# Side-chain substitutions in a nanobody against a DUF1330 protein

A histidine, set in a short loop between a strand and a helix, was the most distinctive residue of the site considered here. It belonged to a DUF1330 domain-containing protein from Roseobacteraceae, and the binder was a nanobody (VHH).

Target sequence: MTAFVIFQEDIHDPIAFETYKNMSPASIKKYGGQFVVRGGQIDVLEGDFAHERVVVIAFPDRSAAHGWYNSVDYAEAKDLRKSISSGAAIVVATLS

Starting nanobody sequence: EVQLVESGGGLVQAGGSLRLSCVASGIILSPYRLAWYRQPPGNERDWVATIGKSYRSYADSVKGRFTVSRDNAKNTLYLQMNSLEPEDTATYYCWDSLFDIWGQGTLVTVSS

Both chains were numbered sequentially, without an antibody numbering scheme. On the target, Asp10 and Ile11 preceded the loop of His12 and Asp13, and the helix beyond carried Pro14, Ile15 and Glu18. Ile42 and the stretch from Phe49 to Glu52 completed the site. Each mutant was made from, and compared with, the best design so far, called the incumbent. Nothing was measured: every structure was computed, and every statement about binding was inferred from those models.

## 1. Y32F and R33L

The nanobody's CDR1 mutations Y32F and R33L were together predicted to destabilize the complex. They removed a hydroxyl group and a positive charge. Neither the starting design nor the mutant could be placed reliably on the target, so no contact explained the result.

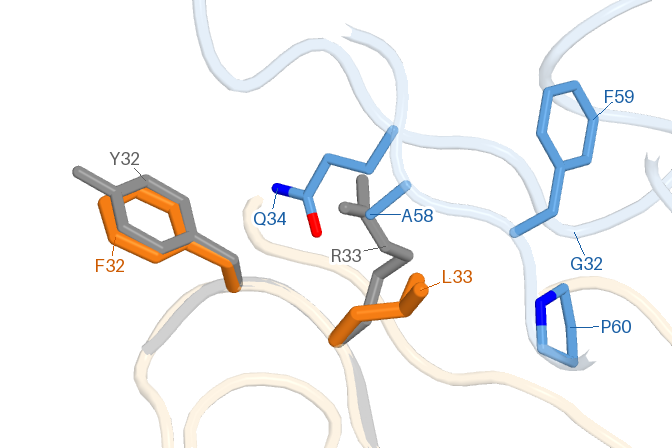
Y32F and R33L near target Gln34, Phe59 and Pro60, with the old binder laid onto the new pose, old side chains in gray, new ones in orange and target residues in blue. Each close-up shows one of several predicted models, with close polar atoms joined by dashes; the text counts only contacts that most of the models share.

## 2. G52Y

The G52Y mutant was expected to be a weaker binder. Replacing glycine with tyrosine added bulk to CDR2 and restricted its backbone, but the pose was too uncertain to show whether either mattered.

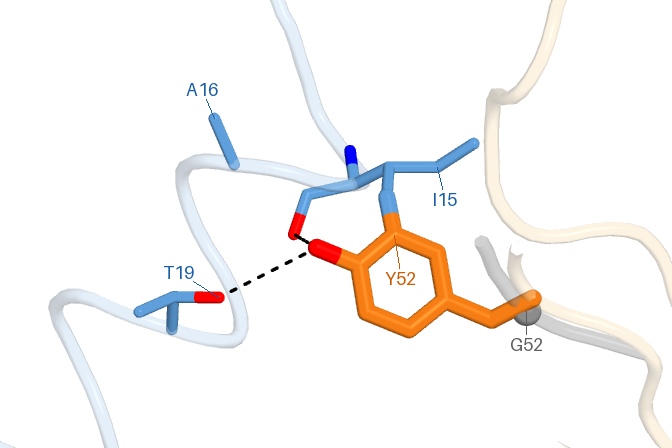
G52Y near target Ile15, Ala16 and Thr19, with the old binder superposed on the new pose.

## 3. T50Q and K53E

Combining T50Q with K53E was predicted to destabilize the complex. One CDR2 side chain grew longer and another reversed its charge, and their effects could not be separated.

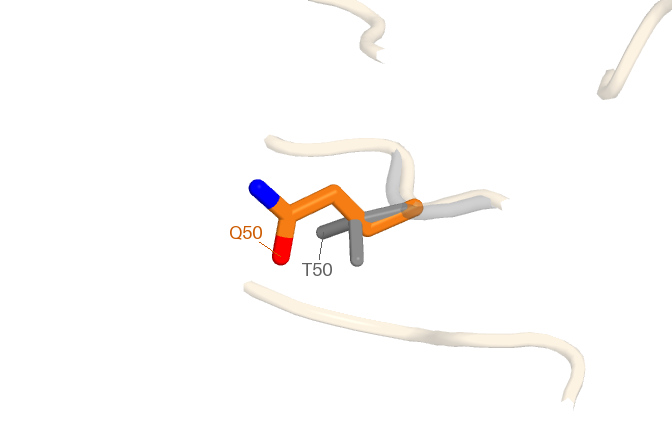
T50Q, with the old binder overlaid on the new pose and no target residue close enough to draw.

## 4. S54D

S54D was expected to give a weaker binder. A carboxylate replaced a small hydroxyl group in CDR2, although no dependable model showed what it faced.

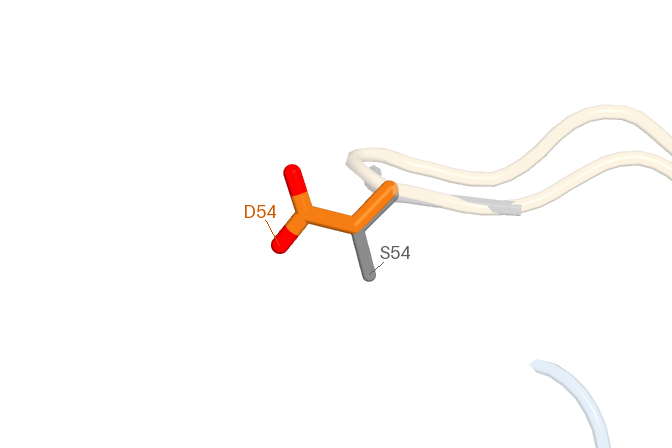
S54D, with the old binder superposed on the new pose and no target residue within drawing range.

## 5. R33F and Y55N

The pair R33F and Y55N was predicted to destabilize the complex. CDR1 gained an aromatic ring while CDR2 lost one, and the binding geometry stayed unresolved.

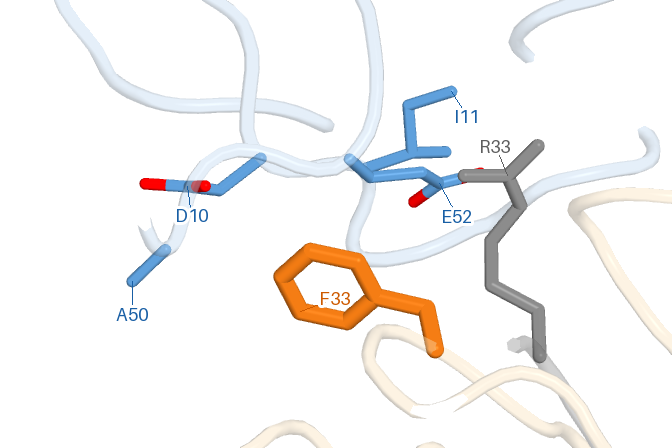
R33F with target Asp10, Ile11, Ala50 and Glu52.

## 6. R33F

R33F alone was also expected to yield a weaker binder. Trading this CDR1 arginine for phenylalanine was therefore unfavorable even with binder Tyr55 intact, for reasons the uncertain pose did not reveal.

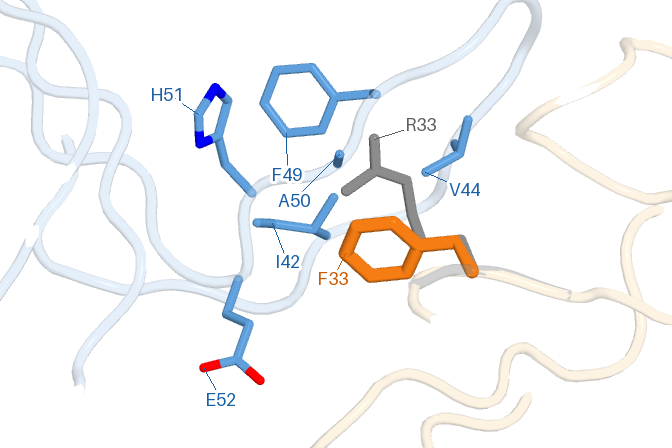
R33F near target Ile42, Phe49, His51 and Glu52, with the old binder laid onto the new pose.

## 7. R33Y and Y55G

R33Y with Y55G was predicted to leave the stability of the complex about unchanged, and the starting design remained the incumbent. Adding a tyrosine to CDR1 and removing one from CDR2 may have had small or offsetting effects; no trustworthy contacts were available to decide.

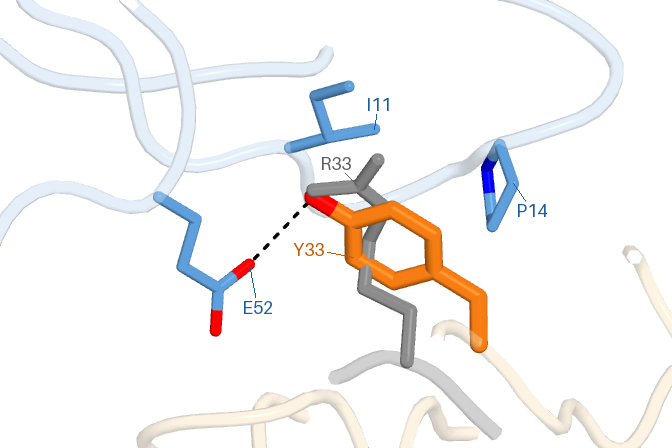
R33Y with target Ile11, Pro14 and Glu52.

## 8. T50V

The CDR2 mutation T50V was predicted to destabilize the complex. Valine kept threonine's branched shape but lacked its hydroxyl, which hinted that the polar group was useful, although neither design had a settled pose.

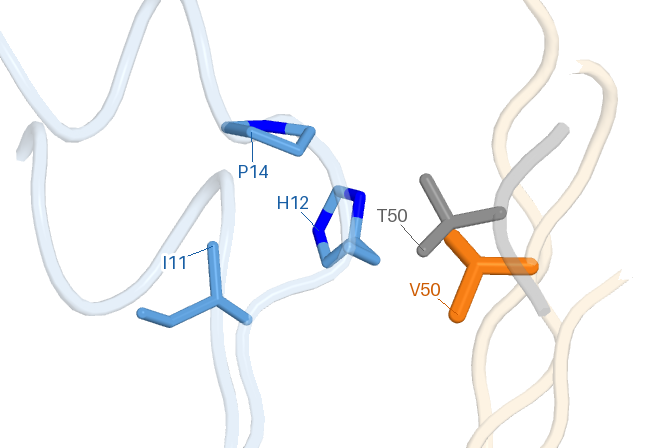
T50V with target Ile11, His12 and Pro14.

## 9. G52D and S57D

The mutant carrying G52D and S57D was expected to be a weaker binder. Two added carboxylates in CDR2 might have suited an acidic site poorly, but without a reliable pose this was conjecture.

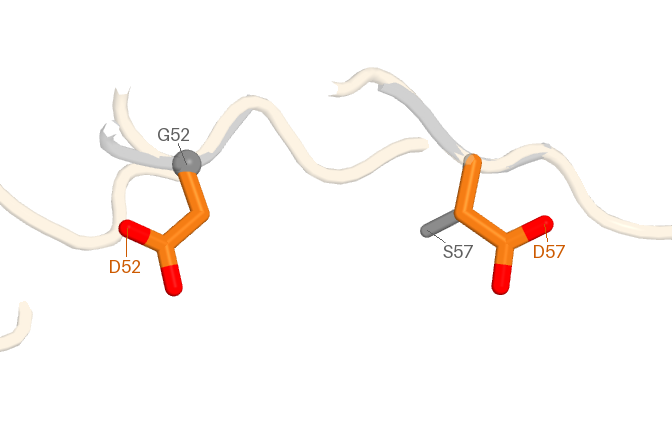
G52D and S57D, with the old binder overlaid on the new pose and no target residue near enough to show.

## 10. R33Y and Y55D

Together, R33Y and Y55D were predicted to destabilize the complex. This design differed from mutant 7 only at CDR2 position 55, so aspartate appeared less suitable there than glycine. Its contacts could not be established.

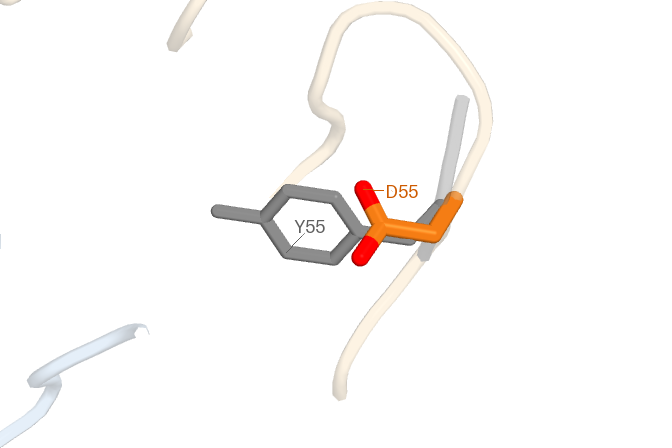
Y55D, with the old binder superposed on the new pose and no target residue in drawing range.

## 11. T50K

T50K was expected to produce a weaker binder. A long, cationic side chain in CDR2 thus failed to match threonine, as valine had, and the nanobody's placement remained doubtful.

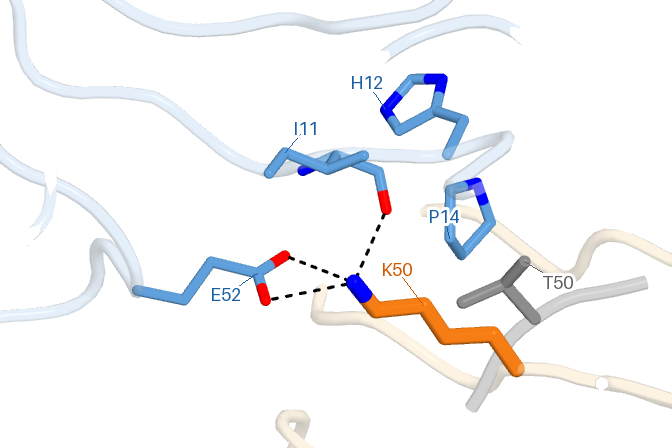
T50K with target Ile11, His12, Pro14 and Glu52.

## 12. K53R and S57A

The CDR2 mutations K53R and S57A were predicted to stabilize the complex, and both passed into a new incumbent. Unlike its parent, this mutant adopted a credible pose. Binder Arg53 lay against target Glu52 and made a backbone hydrogen bond to it, while binder Ala57 rested on target His12.

Arginine kept a positive charge beside an acidic residue while offering a broader, flatter end group than lysine. Alanine presented a small nonpolar surface to the histidine ring, with no hydroxyl to desolvate. Either change could have contributed, and neither was tested alone.

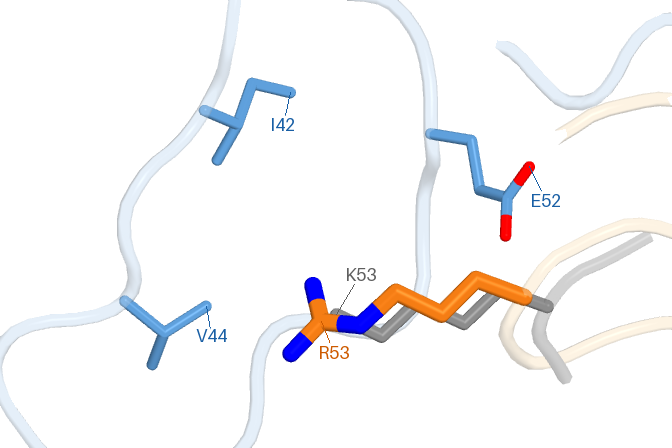
K53R with target Ile42, Val44 and Glu52.

## 13. G52P and S54Q

G52P with S54Q was predicted to destabilize the complex severely. In the incumbent's CDR2, Gly52 had only grazed target Glu52, while Ser54 had formed a hydrogen bond to the backbone of target Ala50. The mutant no longer had a well-defined pose. Proline may have distorted the loop, or glutamine may have been too long to preserve serine's bond.

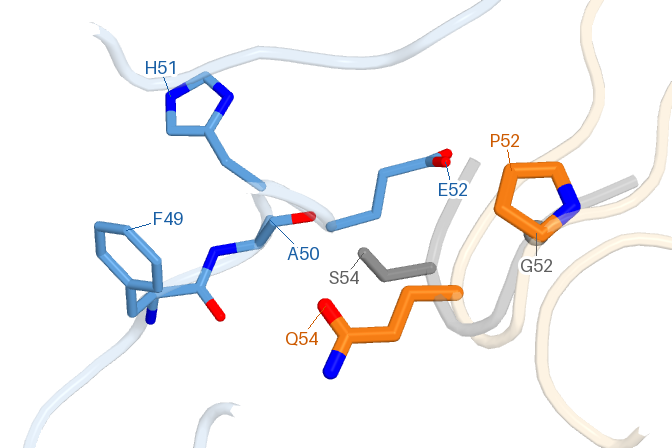
G52P and S54Q with target Phe49, Ala50, His51 and Glu52.

## 14. I28T and D100K

The mutant with I28T in CDR1 and D100K in CDR3 was expected to be a stronger binder and became the incumbent. Neither position touched the target consistently, before or after mutation, so direct contacts did not account for the gain. Exchanging aspartate for lysine may have improved long-range attraction to the acidic site, but a contribution from the more polar Thr28 could not be excluded.

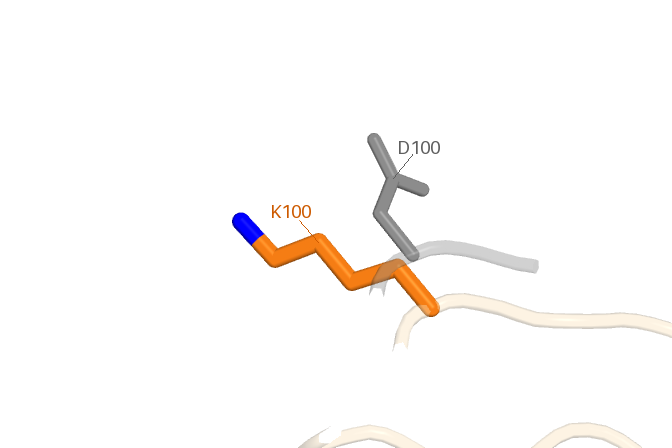
D100K, with no target residue close enough to draw.

## 15. T50R

T50R was expected to make a much weaker binder. Thr50 in CDR2 had been hydrogen-bonded to the backbone of target His12, and with arginine the nanobody could no longer be positioned with confidence.

A need for a short, polar side chain would fit every variant tried here. Valine lacked the hydroxyl, whereas lysine, arginine and glutamine (the last tested only alongside K53E) were probably too long.

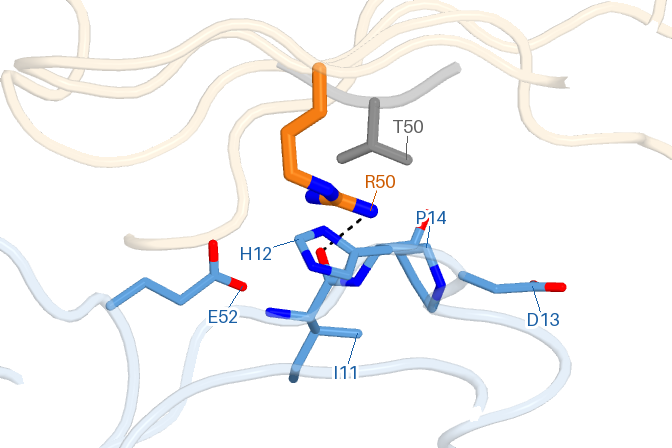
T50R with target Ile11, His12, Asp13, Pro14 and Glu52.

## 16. R33N

R33N was predicted to make little difference to stability and was not carried forward. Arg33 in CDR1 had leaned on target Ile11 and formed a salt bridge with target Glu52, whereas the shorter asparagine only brushed both. Binder Tyr32, however, came to rest against Glu52, which may have compensated. The salt bridge from position 33 therefore seemed dispensable.

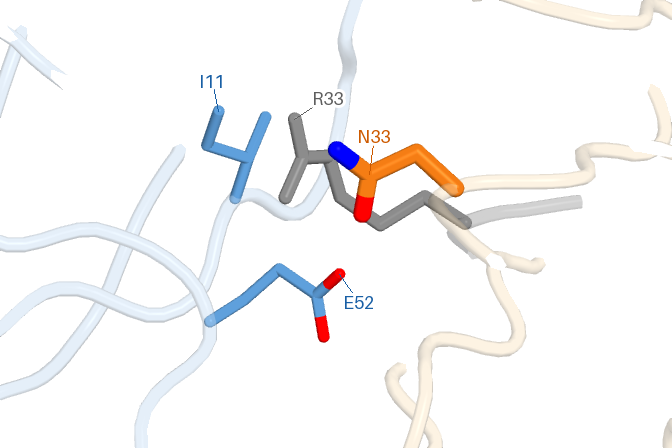
R33N with target Ile11 and Glu52.

## 17. S97D

The CDR3 mutation S97D was predicted to stabilize the complex and was retained. Ser97 had made no persistent contact, whereas Asp97 fitted against target Pro14. Its carboxylate also lay near target Glu18, a normally repulsive arrangement, so the contacts explained the result only in part.

In this mutant, binder Lys100 formed a salt bridge with Glu18. That nearby positive charge may have eased the repulsion enough for the added packing to pay off.

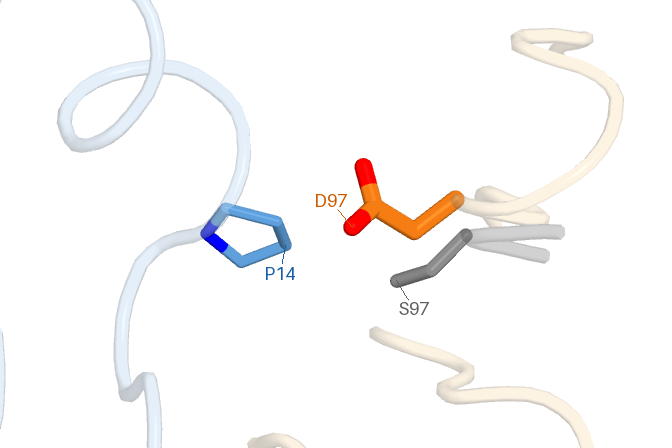
S97D with target Pro14.

## The resulting design and the preferences of the site

Mutant 17 was the best design overall, carrying I28T, K53R, S57A, S97D and D100K. It was expected to be a far stronger binder than the starting nanobody, although its interface was modelled with only moderate confidence.

Final nanobody sequence: EVQLVESGGGLVQAGGSLRLSCVASGITLSPYRLAWYRQPPGNERDWVATIGRSYRAYADSVKGRFTVSRDNAKNTLYLQMNSLEPEDTATYYCWDDLFKIWGQGTLVTVSS

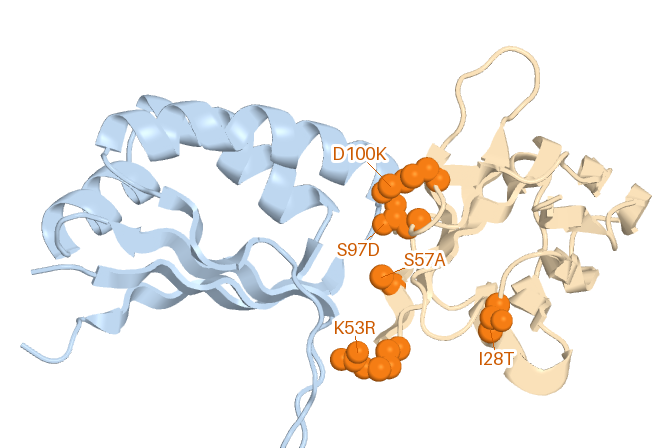
The whole final complex, with the target in pale blue, the binder in pale orange and side chains that differ from the start as orange spheres.

The predictions favored a binder that surrounded the target's His12 loop and adjoining helix with aromatic side chains, which can combine packing with hydrogen bonding. Framework Trp47 covered target His12 and Asp13 and bonded to the His12 backbone. Framework Tyr37 lay against target Asp13 and Ile15, bonding to the former and to the backbone of the latter. Tyr55 in CDR2 spanned target Asp10, Ile11 and Glu52 and bonded to the Ile11 backbone. Binder Ala35, Trp95, Asp97 and Trp102 shared the nonpolar patch of target Pro14 and Ile15. The case for these aromatics rested on modelled contacts, since only Tyr55 was mutated, and never alone.

In CDR2, the models preferred short hydroxyl side chains at positions 50 and 54, reaching the backbones of target His12 and Ala50, together with glycine at 52 and alanine at 57. They also favored positive charges at binder positions 53 and 100, which in the final design formed salt bridges with target Glu52 and Glu18, respectively. Position 33 accepted either arginine, which packed against target Ile11, or asparagine.

The predictions argued against lengthening binder Thr50 or removing its hydroxyl, and against phenylalanine at 33 or tyrosine at 52. Every mutant that added an acidic residue to CDR2 was also expected to bind more weakly, though all had uncertain poses and most carried a second mutation. The only added acid they favored was Asp97 in CDR3, where it gained packing and a binder lysine engaged the neighboring target glutamate.